Substitutions in a nanobody designed against a Clostridium bacteriocin immunity protein

The target is a bacteriocin immunity protein from Clostridium, or possibly one domain of it. Its site is mostly helical, with glutamates running alongside a patch of hydrophobic side chains.

Target sequence: MKREKISIEEQAELLLNEFKEMYEPKNKIIDEIILKEQNNLSKGEIPQVVLKHVVVAIYRVVFIEKVTVGDSAYKLLQRMDKLSRSNGWLPFGIVNPF

Starting nanobody sequence: EVQLVESGGGLVKPGGSLRLSCAASGFTLSNFIIAWFRQAPGKEREFVSKIRLRGRTEYADSVKGRFTISRDNAKNSLYLQMNSLRAEDTAVYYCARESVLEFGDYGIWGQGTLVTVSS

Folding the sequences together gives this model.
Amino acid sequence: MKREKISIEEQAELLLNEFKEMYEPKNKIIDEIILKEQNNLSKGEIPQVVLKHVVVAIYRVVFIEKVTVGDSAYKLLQRMDKLSRSNGWLPFGIVNPF
Amino acid sequence: EVQLVESGGGLVKPGGSLRLSCAASGFTLSNFIIAWFRQAPGKEREFVSKIRLRGRTEYADSVKGRFTISRDNAKNSLYLQMNSLRAEDTAVYYCARESVLEFGDYGIWGQGTLVTVSS
């Protein structure tokens, strides 16, 4: 099977799309975090930075508000966190700050 | 409920054309990578074509120039236009959504639709 590697930007976008559609129970604050960071990604923000902001913000909501996002969605957050630490295809001259 | 349902398979003569459809429900099709696979009797399932975010497309070498993948976001549906069909295109065709946990793997599959190319 022929596989082609997709860009870090596309991977981030797909992870955010999946998280937004699947996490349960739905939470307005979490939805707002995802929508804001989806917009930041679309404006050309560094994907690793966007993902780190999402992960940090969502775990903070989970901790402070005593809510859950569901087991499958936690796996997505773990995947986002791993990708946020990568030096993949960063824009020219940009070093991963994390 | 996340679901993919294929349709449009049938019997067609060599050199003919056929259009397959895949209706998605429970998710927004344009937010994910969606692909066509096929499986001939006694063979492994093989990649045919996929459509990525913003409409970027990829094709297996064996179908390039003959098959076209497309998407209709208003109908939440994926299509495969198959032209210049050959006997070797005979297979069950499946649509599938690529996993975001492990890119390259597919976690959601339709039931399949049979395409038979025979004189």

Residues are numbered sequentially along each chain, not by an antibody scheme. All structures and binding outcomes here are computed, not measured.

The binder starts with all three of its variable loops on the target. In CDR1, Thr28, Asn31 and Phe32 lie along the target's Asn17, Glu18 and Glu21. In CDR2, Arg52, Leu53 and Arg54 meet the target around Glu10 and Glu13. In CDR3, Arg97 pairs with the target's Glu18, while Val100, Leu101 and Phe103 cover a patch that includes its Ile6, Leu14, Leu15 and Leu76. Each mutant is made from the running best and compared with it, beginning with this design.

After the substitution of leucine 53 to phenylalanine, the binder is predicted to hold the target far more loosely than the running best does. In CDR2, Leu53 rests against the target's Glu10, Glu13 and Leu14, with a backbone hydrogen bond to Glu10. Phenylalanine touches the same residues but loses that bond, and the binder's Arg52 stops packing against Glu10. The larger ring probably displaces the loop, and new contacts from the binder's Phe32 and Val100 do not compensate.

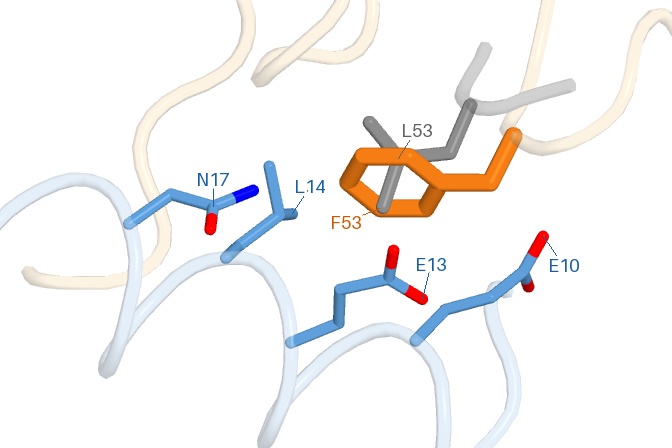
Leucine 53 to phenylalanine, with the old side chain in gray, the new one in orange and the target's Glu10, Glu13, Leu14 and Asn17 in blue. Dashes in these pictures mark polar contacts in a single prediction; only those that persist from model to model count as bonds in the text.

With arginine 54 changed to leucine, modelled binding worsens sharply. Arg54, also in CDR2, forms a salt bridge with the target's Glu13, which uncharged leucine cannot do. The mutant cannot be placed reliably on the target, so its contacts are unknown, but losing the charge pair is the likely cause.

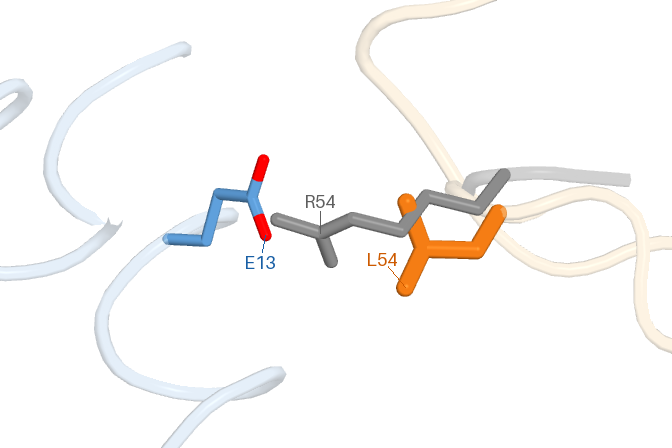
Arginine 54 to leucine, beside the target's Glu13.

Predicted affinity for the leucine 53 to tyrosine mutant goes down steeply. Where leucine fits against the target's Glu10, Glu13 and Leu14, tyrosine yields no dependable arrangement of the complex. Together with the phenylalanine result, this suggests that the position has little room for an aromatic ring.

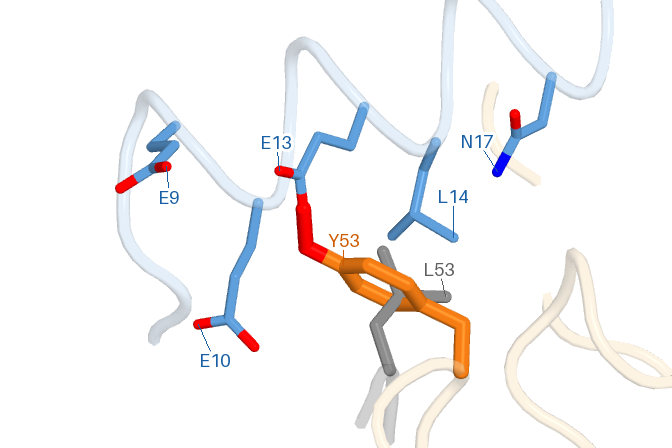
Leucine 53 to tyrosine, with the target's Glu9, Glu10, Glu13, Leu14 and Asn17.

After arginine 52 is changed to lysine, the binder is expected to grip the target much more weakly. This CDR2 arginine lies against the target's Ile6 and Glu10 and makes a salt bridge with the latter. Lysine keeps the charge, yet no trustworthy bound structure emerges. Charge alone seems insufficient: arginine's longer reach and flat guanidinium group may be what let it pack and pair at once.

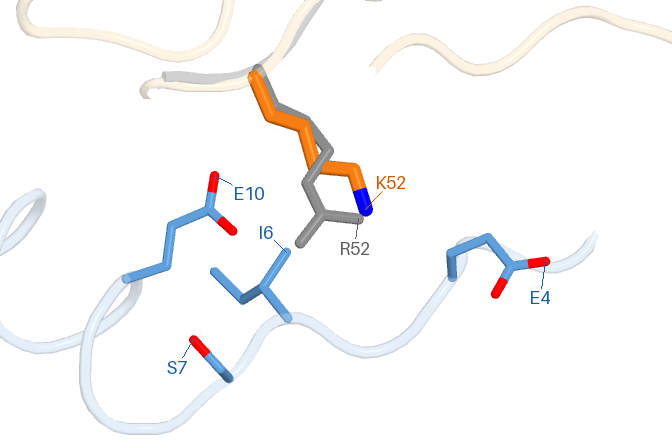
Arginine 52 to lysine, near the target's Glu4, Ile6, Ser7 and Glu10.

With asparagine 31 changed to glutamine, computed binding worsens. In CDR1, Asn31 packs against the target's Asn17, makes a backbone hydrogen bond to it, and also hydrogen-bonds to Glu21. Glutamine keeps only the Asn17 contacts. The binder's Thr28 and Phe32 also let go of Glu21, although Arg97 gains a salt bridge to it. The extra methylene may unsettle how the loop sits.

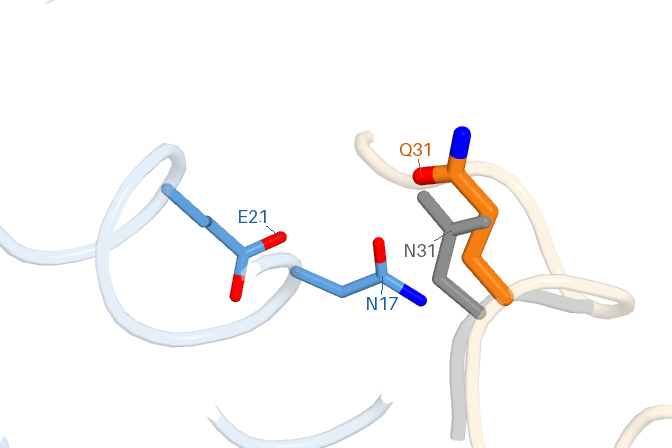
Asparagine 31 to glutamine, facing the target's Asn17 and Glu21.

Predicted affinity for the glycine 104 to lysine mutant goes down. Gly104 in CDR3 only grazes the target's Arg3, and lysine finds no lasting partner. The changes appear elsewhere: the binder's Arg97 switches from the target's Glu18 to Glu21, Thr28 and Asn31 lose their hydrogen bonds to Glu21, and Arg54 gains a salt bridge to the target's Glu9. Glycine permits backbone shapes that other residues resist, so replacing it may shift the whole fit.

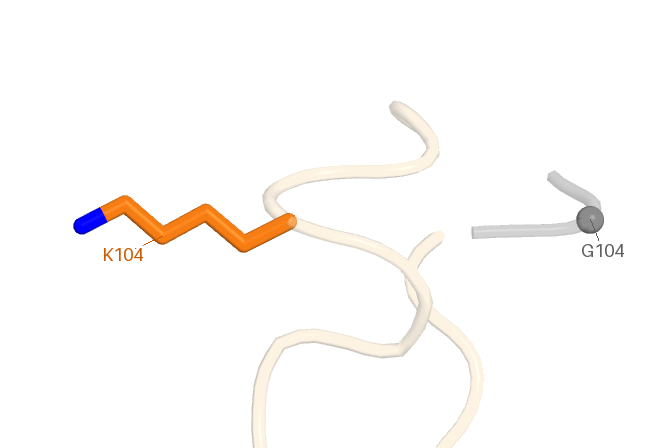
Glycine 104 to lysine, with the old binder laid onto the new pose.

After the substitution of glutamate 58 to histidine, the modelled binder holds on more loosely than the running best. Glu58 in CDR2 sits near the target's Glu4, a like charge, and histidine replaces that apparent repulsion with packing against Glu4. This looks favorable, so the contacts do not explain the result.

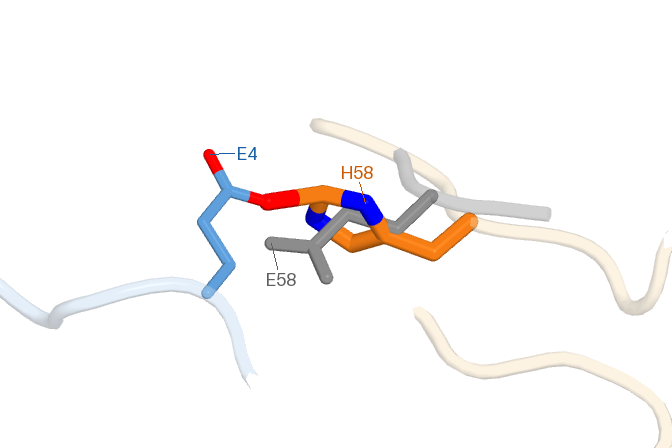
Glutamate 58 to histidine, next to the target's Glu4.

Changing arginine 56 to histidine worsens predicted binding. Arg56 in CDR2 only brushes the target's Glu10, and histidine makes no consistent contact. Because histidine is mostly neutral, one plausible cost is weaker long-range attraction to this acidic surface.

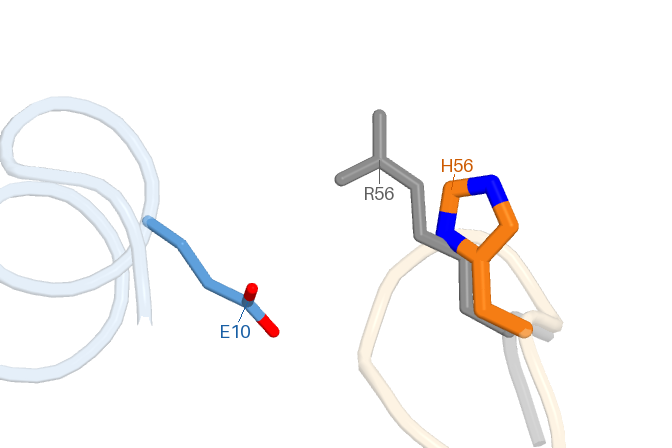
Arginine 56 to histidine, with the target's Glu10.

Predicted affinity for the phenylalanine 103 to arginine mutant falls. In CDR3, Phe103 covers the target's Ile6, Gln11 and Leu14, whereas arginine leaves that patch and merely skims Arg3. Polar contacts also rearrange, with the binder's Arg97 again trading Glu18 for Glu21. A charged side chain is probably a poor cover for this largely hydrophobic spot.

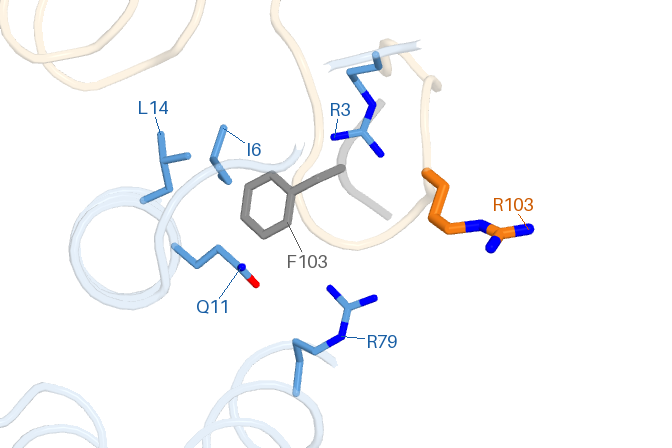
Phenylalanine 103 to arginine, with the target's Arg3, Ile6, Gln11, Leu14 and Arg79.

After phenylalanine 103 is changed to tryptophan, the binder's predicted hold is looser. Tryptophan keeps the packing against the target's Ile6, Gln11 and Leu14 and adds Arg3. However, the binder's Thr28 and Asn31 lose their hydrogen bonds to the target's Glu21, which pairs with Arg97 instead. The bigger ring may fit locally at the expense of CDR1. The starting design is still the running best.

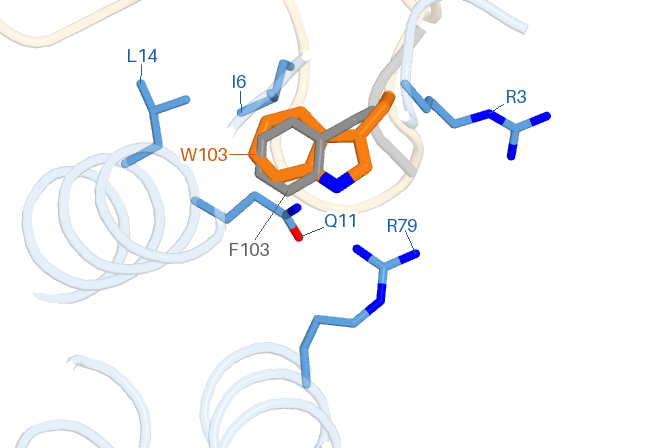
Phenylalanine 103 to tryptophan, with the target's Arg3, Ile6, Gln11, Leu14 and Arg79.

With phenylalanine 32 changed to arginine, modelled binding improves. Phe32 in CDR1 lays a nonpolar ring against the target's Asn17, Glu18 and Glu21. Arginine still packs against Glu18 and forms salt bridges with Glu18 and Glu21, while the binder's Asn31 loses its hydrogen bond to Glu21. Matching the charge of this acidic stretch appears to outweigh that loss. The mutant becomes the running best, and Arg32 is carried forward.

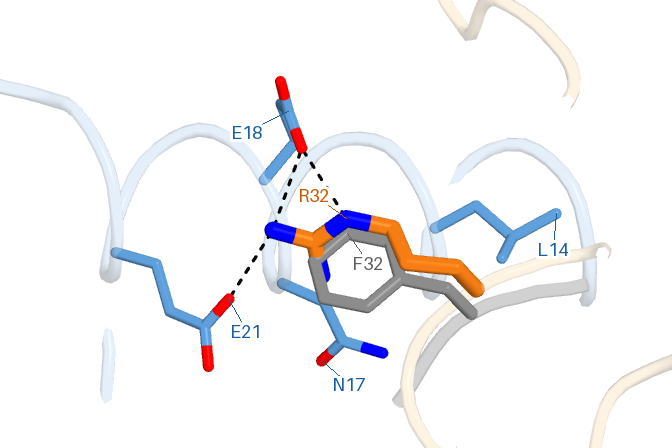
Phenylalanine 32 to arginine, facing the target's Leu14, Asn17, Glu18 and Glu21.

Predicted affinity for the leucine 101 to arginine mutant drops sharply. In the running best, Leu101 of CDR3 nestles against the target's Lys75, Leu76 and Arg79, with a backbone hydrogen bond to Arg79. Arginine makes only glancing contact with Ser72 and Arg79. The binder's Arg97 also loses its salt bridge to Glu18, although Asn31 regains its bond to Glu21. This part of the target is basic, so the new charge is probably repelled just as the hydrophobic packing is lost.

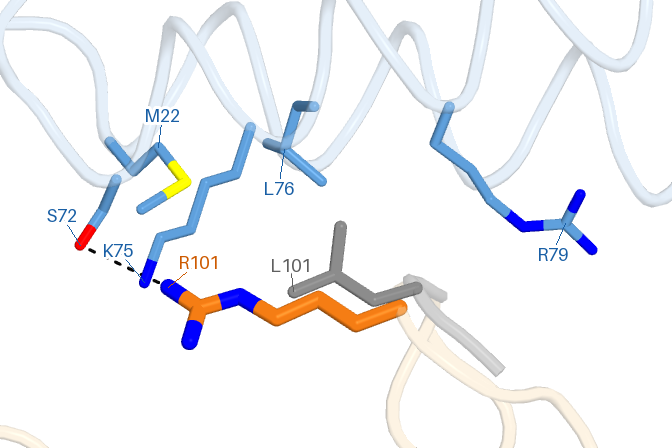
Leucine 101 to arginine, near the target's Met22, Ser72, Lys75, Leu76 and Arg79.

After the substitution of asparagine 31 to leucine, the binder is predicted to hold the target more tightly than the running best does. Both residues pack against the target's Asn17 and make a backbone hydrogen bond to it. Elsewhere, the binder's Glu58 moves back near the target's Glu4, so the contacts offer no clear explanation. Unlike the earlier glutamine, leucine replaces an asparagine that has already lost its bond to Glu21, and a nonpolar side chain may be cheaper to bury than an unpaired amide. Leu31 joins Arg32 in the running best.

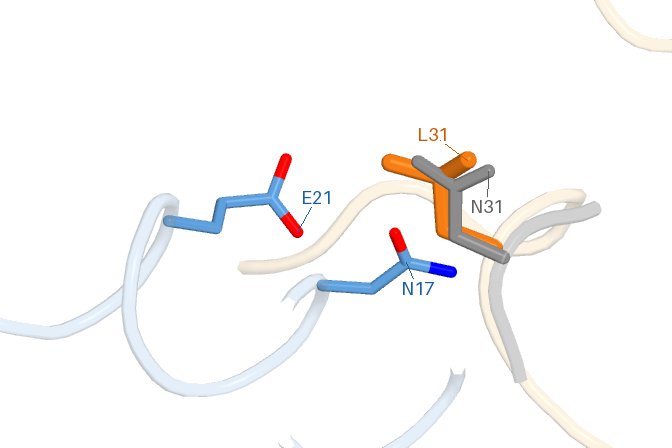
Asparagine 31 to leucine, beside the target's Asn17 and Glu21.

Returning arginine 32 to phenylalanine greatly worsens computed binding. The ring again lies against the target's Asn17, Glu18 and Glu21, and the salt bridges from this position disappear. The mutant differs from the starting design only by Leu31, so the size of the drop hints that leucine's benefit depends on having Arg32 beside it.

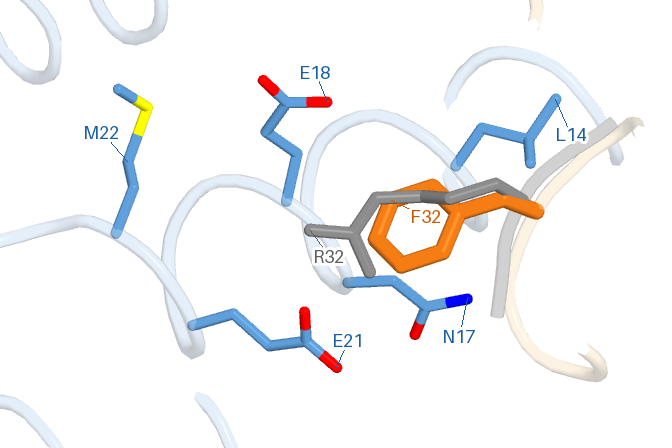
Arginine 32 to phenylalanine, with the target's Leu14, Asn17, Glu18, Glu21 and Met22.

Predicted affinity for the phenylalanine 27 to histidine mutant stays about the same. Either ring at this CDR1 position scarcely reaches the target's Glu21, which probably explains the tolerance. The binder's Arg32 stops packing against Glu18 but keeps its salt bridges. The running best retains Phe27.

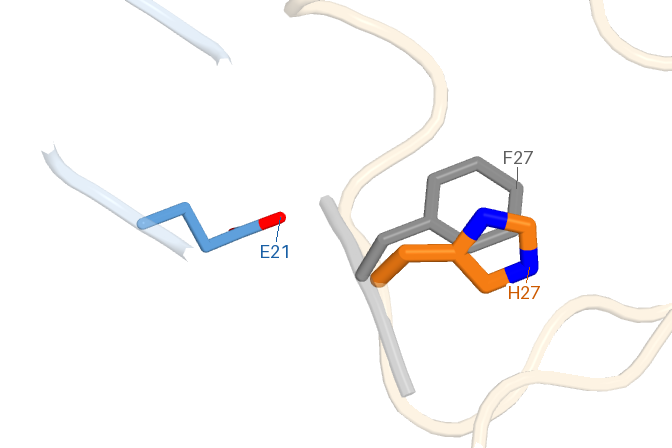
Phenylalanine 27 to histidine, near the target's Glu21.

After arginine 32 is changed to serine, the binder is expected to hold on more loosely. Serine is short and uncharged, so it gives up the packing against the target's Glu18 and the salt bridges to Glu18 and Glu21, leaving a faint touch on Leu14. Polarity alone seems no replacement for reach and positive charge, and Arg32 stays.

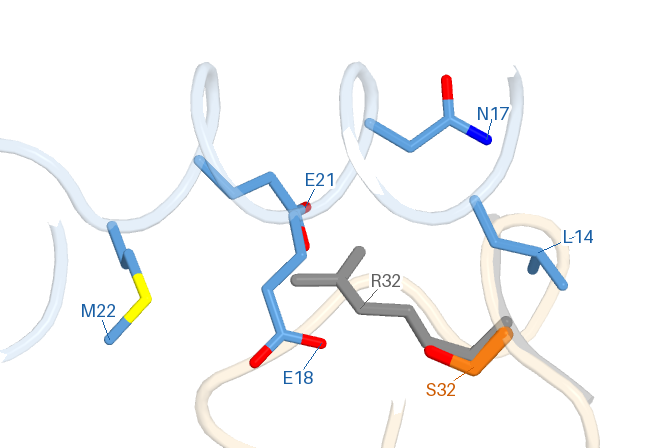
Arginine 32 to serine, with the target's Leu14, Asn17, Glu18, Glu21 and Met22.

The best design overall carries asparagine 31 to leucine and phenylalanine 32 to arginine. It is predicted to bind far better than the starting design, and its interface is modelled with confidence.

Final sequence: EVQLVESGGGLVKPGGSLRLSCAASGFTLSLRIIAWFRQAPGKEREFVSKIRLRGRTEYADSVKGRFTISRDNAKNSLYLQMNSLRAEDTAVYYCARESVLEFGDYGIWGQGTLVTVSS

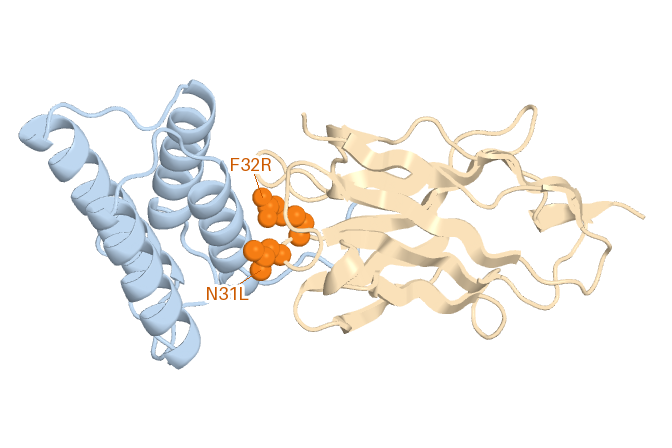
The whole final complex, with the target in pale blue, the binder in pale orange and the side chains of its Leu31 and Arg32 as orange spheres.

The predictions favor a binder that lines up arginines with the target's glutamates: Arg52 with Glu10, Arg54 with Glu13, Arg97 with Glu18, and Arg32 with Glu18 and Glu21. Beside these, they favor hydrophobic side chains of the appropriate size: Leu53 against the target's Glu13 and Leu14, Leu101 against its Leu76 and Arg79, and Phe103 over its Ile6, Gln11, Leu14 and Leu15. With Arg32 present, leucine is preferred to asparagine at position 31, against the target's Asn17. The binder's Thr28, Ile33, Arg97 and Val100 also sit in the modelled interface, though no substitution tests them.

The predictions argue against aromatic rings at binder position 53, lysine at 52, tryptophan at 103 and removing the charge at 32 or 54. They also favor keeping Arg56, Glu58 and Gly104 over the replacements tried, despite their limited direct contact. Added positive charge is disfavored at 101, 103 and 104, so even on this acidic site it is expected to help mainly where it can reach a glutamate without sacrificing hydrophobic packing.